Variants of a minibinder against a YokE-like PH domain

The target is a YokE-like PH domain-containing protein from Bacillales.

Target sequence: MNELQVFSELHKFLNSLGPMEFTLAPKSLTLGYKPIRFAGRRQKFATLYGEKRYNCLILHVDQGNQESKKGKMTQKEIQQLLHFDIQEIRGFTLKKNEVYIPFEVIDTKEKIEDLKDFVQEQYMIFIKR

Starting binder: FSEEDVETVRVVEDIEDDGVRITVDFIPPASQVDTPAKIAEVKRQLEIKLIALLPYPDKNGGLTIEDAAAELGIEILDVKIHN

The predicted pose of the binder on its target:
Amino acid sequence: MNELQVFSELHKFLNSLGPMEFTLAPKSLTLGYKPIRFAGRRQKFATLYGEKRYNCLILHVDQGNQESKKGKMTQKEIQQLLHFDIQEIRGFTLKKNEVYIPFEVIDTKEKIEDLKDFVQEQYMIFIKR
Amino acid sequence: FSEEDVETVRVVEDIEDDGVRITVDFIPPASQVDTPAKIAEVKRQLEIKLIALLPYPDKNGGLTIEDAAAELGIEILDVKIHN
């Protein structure tokens, strides 16, 4: 799979999870996904970065908690599931309440299906809050 | 412009099908027509915007392909959607 195919497949999948809005800013290659809810502020669940130096999916876990242990554990879980080390592939500082999945690690059909199952689980956790 | 300046972008939306879903013919910005690396970057950015916007024309606050074209400084000549 190439990175554009991964991007397209994830964009379709994220929009299929439930009521969803997304934003592509006029001068941005970045998509932010906010589940549509009946009450409260809409909060970002996921970000797809199309900028070449990032090229990743970000899940926003435990929003508002800058010292999130949940985010760090979730990152370890996805790294074990997809067999990668984010620090070896990306040199940027990781936020504790974000989970980072580079498009290049999603190189088989099996891995993208595993990722979709993982993301669906995180989505269900996200919308119950 | 000339016909030789026309560029084409193909969008593959389905991993299992690997088929071209959308074809867009366009003219790159006049400042870039002789710069293959810049044309390649414009193509990449256009592909991402097409993937994002065409399947969901009513979701992104009314942002359209025409808006994306204006941002990139390109002129869209044709959009073909393949079944």

Every structure here is predicted, and every statement about binding is inferred from those models rather than measured.

The first variant is I51T/Y56Q. In the starting binder, Ile51 on helix 1 rests against target Phe7 and Ser8, and loop residue Tyr56 lies on target His11, Asn15 and Phe22. The modelled interaction gets weaker, and the start remains the incumbent. The variant cannot be placed reliably on the target. Smaller, more polar side chains may cover this partly aromatic surface poorly, though their effects cannot be separated.

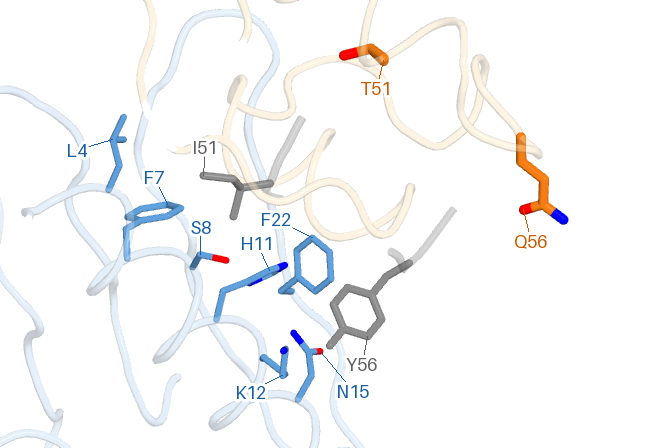
I51T/Y56Q laid onto the earlier design's pose near target Phe7, Ser8, His11, Asn15 and Phe22, with old side chains gray, new ones orange and target residues blue. In every panel, a dashed line is a polar contact in that particular model; the discussion ignores those that don't recur across predictions.

E16N replaces a glutamate on binder strand 1 that forms a salt bridge with target Lys109. The variant scores level with the incumbent and is not kept. Asn16 has no lasting target contact, so the bridge probably contributes little.

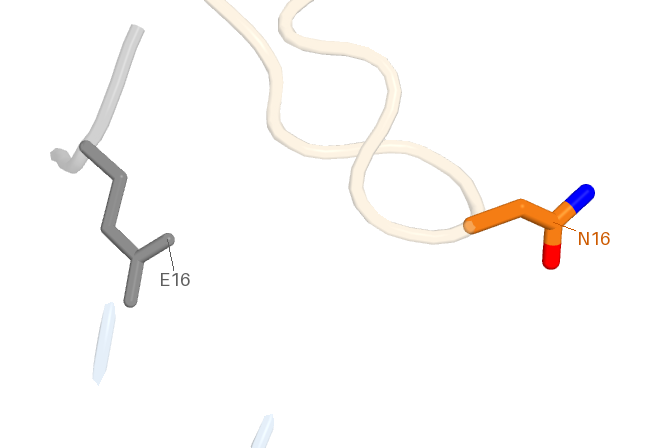
E16N, with the old binder laid onto the new pose and no target residue near enough to draw.

D17I/N60V changes binder Asp17, a strand residue with no stable target contact, and loop residue Asn60, which touches target Phe22 and Thr23 and hydrogen-bonds to the Leu24 backbone. The modelled interaction gets much stronger, and this becomes the incumbent. Ile17 also lacks a stable contact, and Val60 keeps only Phe22. Elsewhere, binder Asp18 gains a salt bridge to target Lys12, binder Lys49 and Lys59 bond to the backbones of target Ser28 and Met20, and the bridge to target Lys109 goes. The benefit may be indirect, through a shift in seating, and neither mutation can be credited alone.

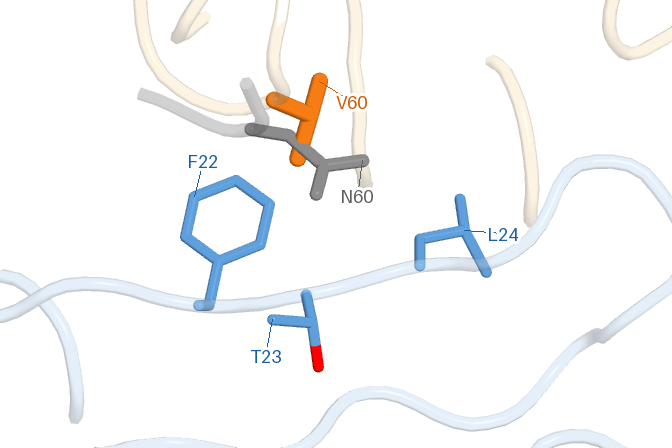
N60V beside target Phe22, Thr23 and Leu24.

R44I/Y56M alters binder Arg44 on helix 1, which hydrogen-bonds to the backbone of target Gly50 and leans on Lys52, along with the tyrosine covering target His11, Asn15 and Phe22. It scores far below the incumbent. No dependable bound arrangement emerges. Isoleucine cannot supply arginine's side-chain hydrogen bond and methionine lacks a ring, so either loss could matter.

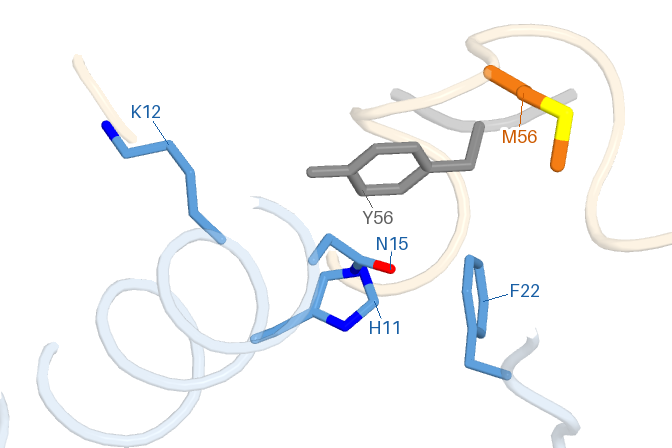
Y56M near target His11, Lys12, Asn15 and Phe22.

In R44K/A52M, the binder arginine that reaches target Gly50 and Lys52 changes together with binder Ala52, a helix 1 residue that touches target Leu31 and hydrogen-bonds through its backbone to His11. By the model, this variant is much less likely to bind. Its placement is uncertain. Methionine may crowd a close-fitting spot, and lysine may not reproduce arginine's bonding geometry.

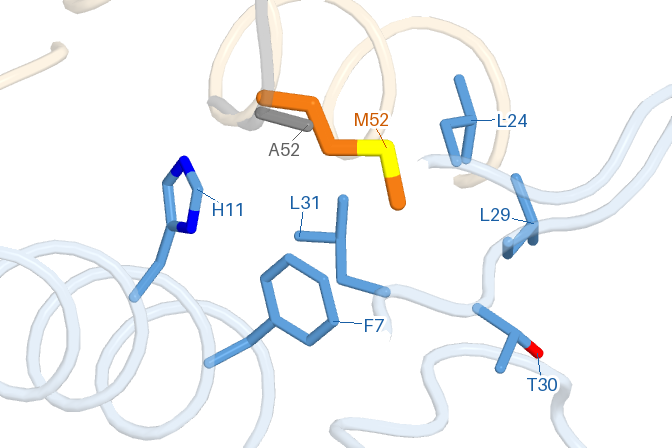
A52M among target Phe7, His11, Leu24, Leu29 and Leu31.

L53F/Y56T replaces binder Leu53, which meets target Leu24 from helix 1, and Tyr56, which spans target His11, Asn15 and Phe22. The pair is computed to be strongly unfavorable. Phe53 finds no consistent partner, and Thr56 reaches only Phe22. Hydrogen bonds from binder Ala52 to target His11 and from binder Lys59 to target Asn15 also disappear. Threonine is probably too short to span the patch, and the bulkier phenylalanine may add to the disturbance.

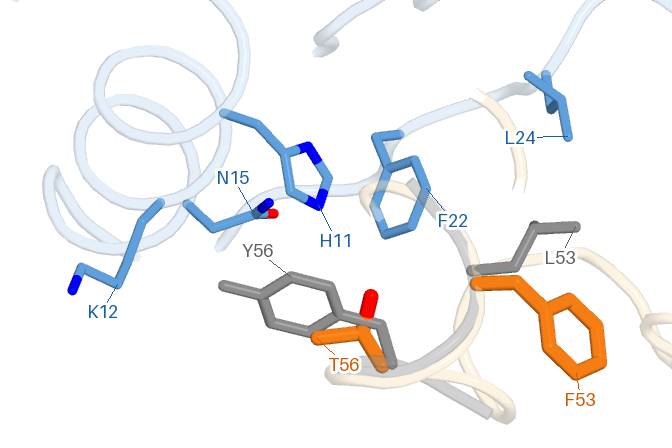
L53F/Y56T with target His11, Asn15, Phe22 and Leu24.

K49R/E71F involves binder Lys49 on helix 1, which touches target Leu24 and bonds to the Ser28 backbone, and binder Glu71 on helix 2, which sits against target Pro26. The modelled interaction gets much weaker. Arg49 lies on target Leu29 without the backbone bond, Phe71 touches target Pro26 and Lys27, and binder Lys59 loses its bond to target Met20. The added nonpolar contact seems not to replace the lost hydrogen bonds.

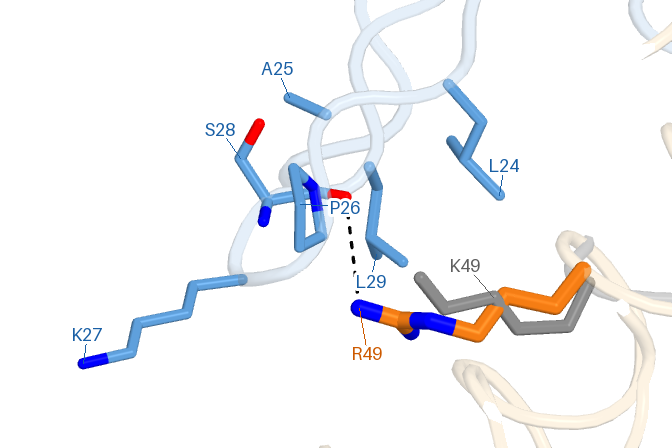
K49R alongside the target stretch from Leu24 to Leu29.

I48Y/E71D changes binder Ile48, set on helix 1 among target Leu4, Phe7, Leu29 and Gly50, and the glutamate beside target Pro26. The result is computed to be neutral, so the incumbent stays. Tyr48 keeps those neighbors and adds a hydrogen bond to target Asn55, while Asp71 moves to target Lys27 and bonds to its backbone. Position 48 apparently has room for a ring, but the new bonds bring no net gain.

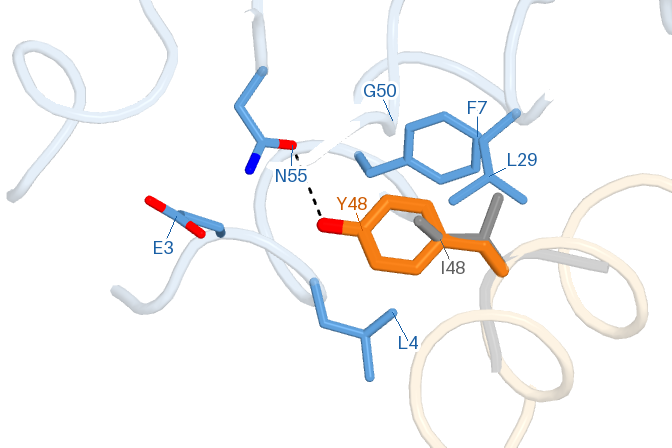
I48Y among target Leu4, Phe7, Leu29, Gly50 and Asn55.

L63I swaps a binder loop leucine that only grazes target Leu24. The modelled interaction is essentially unchanged, and the mutation is not carried forward. Ile63 holds no regular contact, and there was probably little to lose.

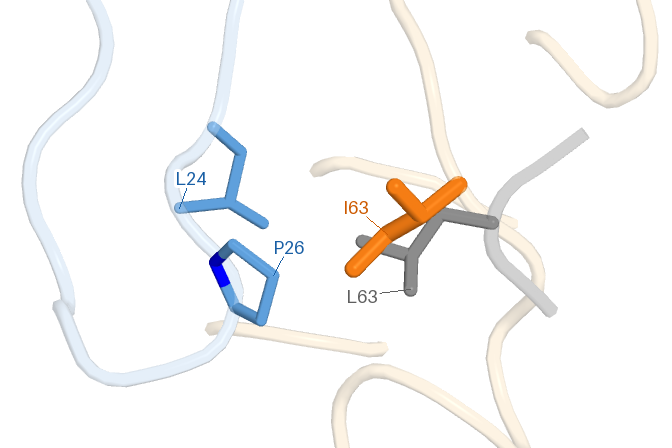
L63I near target Leu24 and Pro26.

E47T replaces binder Glu47, which lies against target Leu4 from helix 1. The variant scores above the incumbent and takes its place. Thr47 still touches Leu4, and binder Glu71 gains a hydrogen bond to the backbone of target Lys27. A small, uncharged side chain with a methyl group plausibly suits a leucine neighbor better than a carboxylate, which is costly to shield from water.

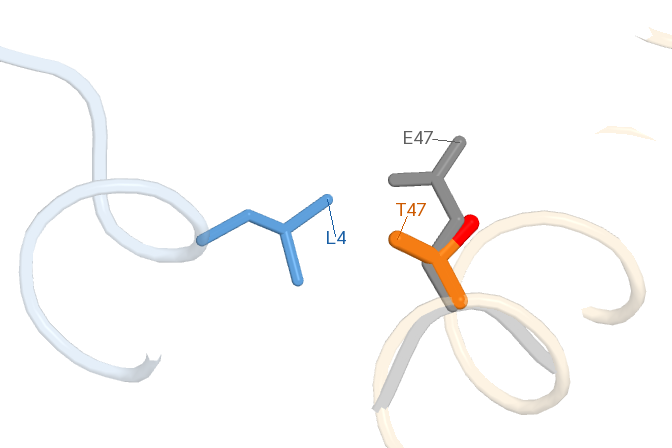
E47T next to target Leu4.

E41K/A52V changes binder Glu41, a helix 1 residue now in marginal contact with target Lys52, and binder Ala52, which meets target Leu31 and His11. The model makes this variant far less likely to bind. Lys41 has no settled contact. Val52 touches target Phe7, Leu24 and Leu31 but loses the backbone bond to His11, and binder Lys49 and Leu53 both leave target Leu24. Valine may wedge the helix away, while the charge reversal may add repulsion.

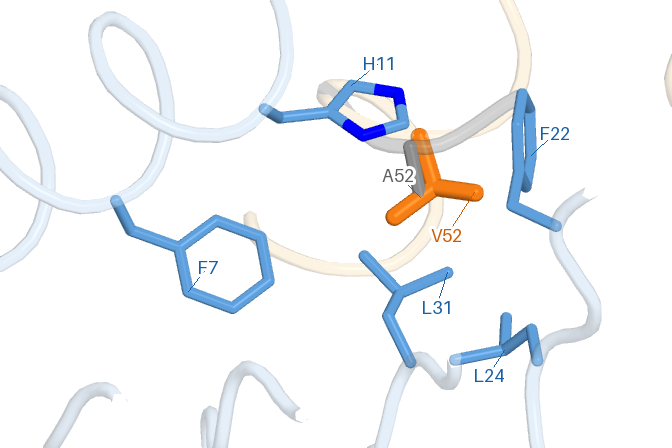
A52V surrounded by target Phe7, His11, Phe22, Leu24 and Leu31.

E41R, on its own, replaces the same binder glutamate at the edge of target Lys52. The mutation is computed to be unfavorable. Arg41 makes no sustained contact. Binder Arg44 picks up target Glu3 and Asn55 but comes close to the like charge of Lys52, and binder Glu71 and Leu72 let go of target Lys27. Extra positive charge near target Lys52 is a likely cost, both here and in E41K/A52V.

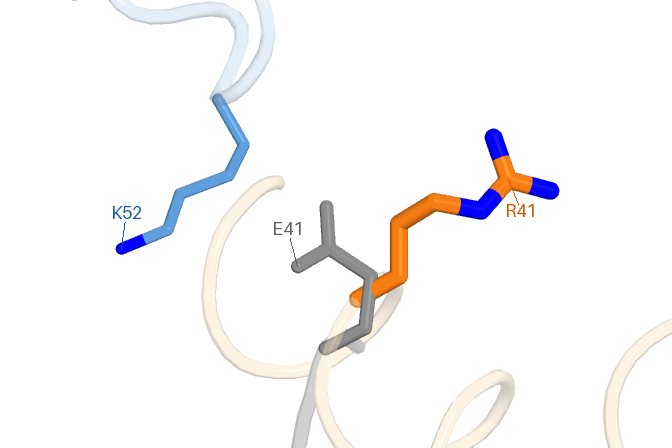
E41R and target Lys52.

R44K now appears alone, at a binder arginine that touches target Leu4 and Lys52 and bonds to the Gly50 backbone. The modelled interaction gets weaker. Lys44 trades those contacts for a salt bridge with target Glu3, suggesting that arginine's reach and hydrogen bonding matter beyond its charge. The larger drop with R44K/A52M hints that methionine carries its own cost, although that variant has a different parent.

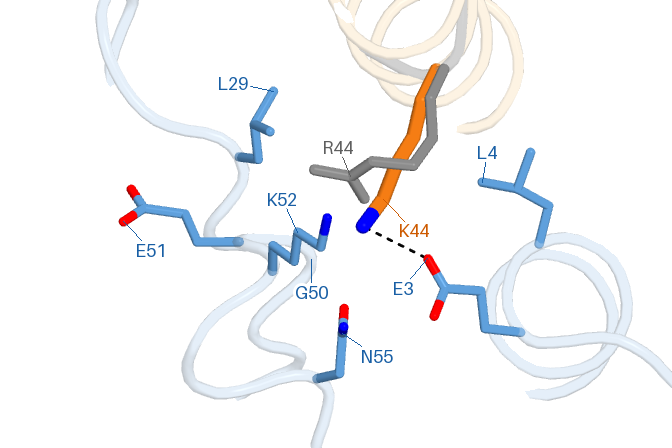
R44K with target Glu3, Leu4, Gly50 and Lys52.

R44S/E71W replaces that arginine, with its contacts to target Leu4, Gly50 and Lys52, and binder Glu71, which rests on target Pro26 and Lys27 and bonds to the latter's backbone. It scores far below the incumbent. The model settles on no trustworthy complex. Serine is probably too short to reach Gly50, and tryptophan may fit the target loop poorly.

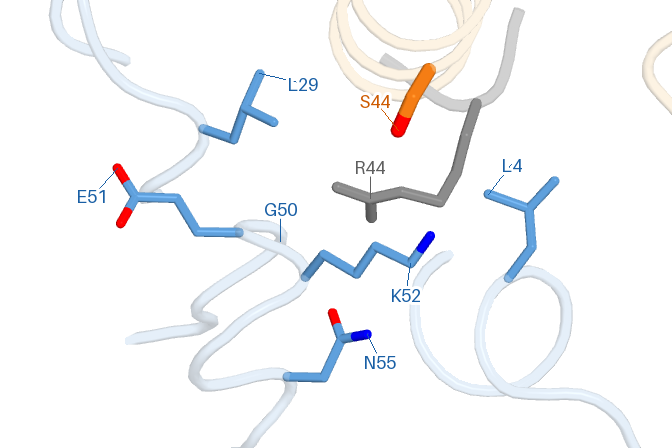
R44S near target Leu4, Gly50, Lys52 and Asn55.

Q45G/I48T alters binder helix 1, where Gln45 touches target Leu29 and Ile48 touches target Leu4, Phe7, Leu29 and Gly50. By the model, binding becomes less likely. Gly45 only brushes Leu29, and Thr48 retains just Phe7 and Leu29. Reduced nonpolar coverage is a plausible cause, and glycine may also loosen the helix.

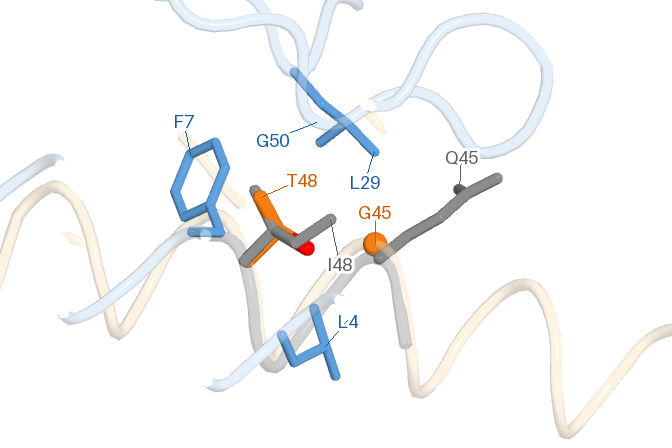
Q45G/I48T facing target Leu4, Phe7, Leu29 and Gly50.

I39R/V60N changes binder Ile39, a helix 1 residue without a regular target partner, and returns Val60, which touches target Phe22, to asparagine. The pair is computed to be favorable and becomes the incumbent. Arg39 likewise has no regular partner. Asn60 contacts target Phe22, Thr23 and Leu24 and restores the bond to the Leu24 backbone. Binder Lys49 leaves target Leu24 and bonds to the Pro26 backbone, binder Leu63 meets that proline, and binder Glu71 loses its bond to target Lys27. A closer fit along this target loop may explain the gain, though Arg39 could contribute indirectly.

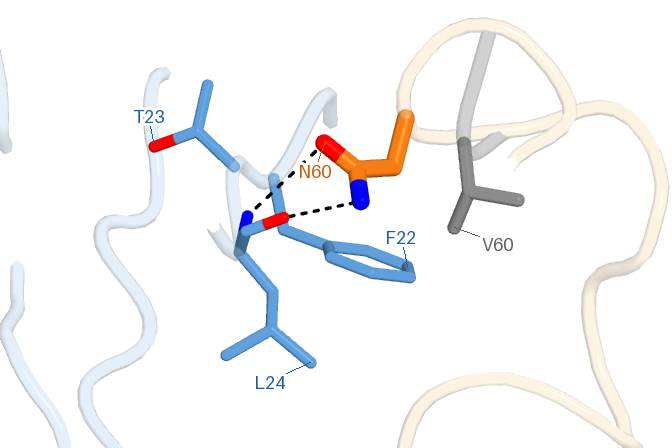
V60N beside target Phe22, Thr23 and Leu24.

D18W/Y56G replaces binder loop residue Asp18, which hydrogen-bonds to target Ser8 and pairs with Lys12, and binder Tyr56, lying over target His11, Asn15 and Phe22. The modelled interaction gets far weaker. Trp18 touches target Ser8, His11 and Lys12 and bonds to the Ser8 backbone, but has no salt bridge. Gly56 holds no contact, and binder Lys49, Ala52 and Lys59 lose their bonds to target Pro26, His11 and Asn15, respectively. Tryptophan's new contacts apparently cannot make up for the missing tyrosine and charge pair.

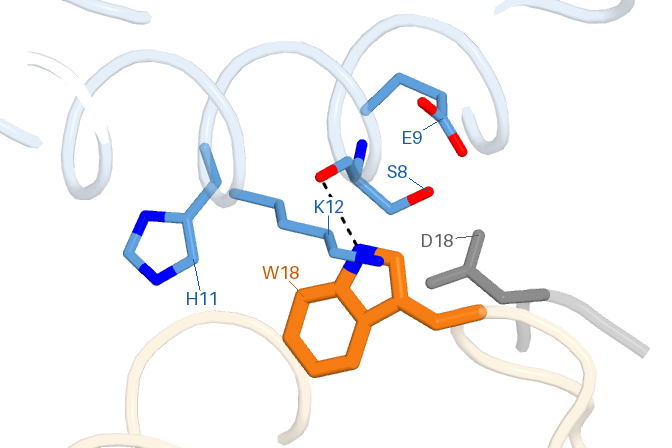
D18W with target Ser8, Glu9, His11 and Lys12.

The best design overall is the incumbent produced by I39R/V60N. It differs from the start by D17I/I39R/E47T, scores far above it, and has a confidently predicted interface.

Final binder: FSEEDVETVRVVEDIEIDGVRITVDFIPPASQVDTPAKRAEVKRQLTIKLIALLPYPDKNGGLTIEDAAAELGIEILDVKIHN

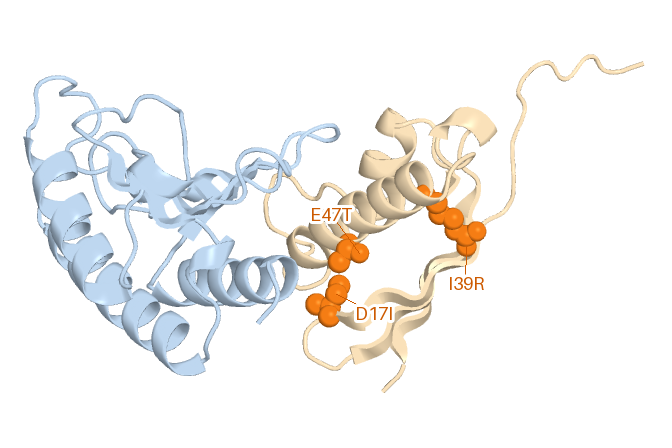
The final complex, with the target pale blue, the binder pale orange and side chains that differ from the start as orange spheres.

The predictions favor a binder whose first helix lays nonpolar side chains across target Leu4, Phe7, Leu24, Leu29 and Leu31. Binder Ile48, Ile51, Ala52 and Leu53 form this face. Position 48 appears to want bulk, with tyrosine tolerated alongside E71D, whereas position 52 seems best kept small, preserving its backbone bond to target His11. Both readings rest on paired mutations. Single mutations support threonine over glutamate at binder position 47, arginine over lysine at 44, and glutamate over arginine at 41.

Around that face, the models favor binder Tyr56 over target His11, Asn15 and Phe22. Every variant replacing it scores lower, though each carries a second mutation. The best model also pairs binder Asp18 with target Lys12 and uses binder Lys49, Lys59 and Asn60 to hydrogen-bond to the target backbone between Met20 and Ser28. Binder Ile17 and Arg39 arrive in favorable pairs, but no direct contact explains a role for either. The predictions argue against shrinking the large interface side chains, crowding binder position 52, or adding positive charge near target Lys52.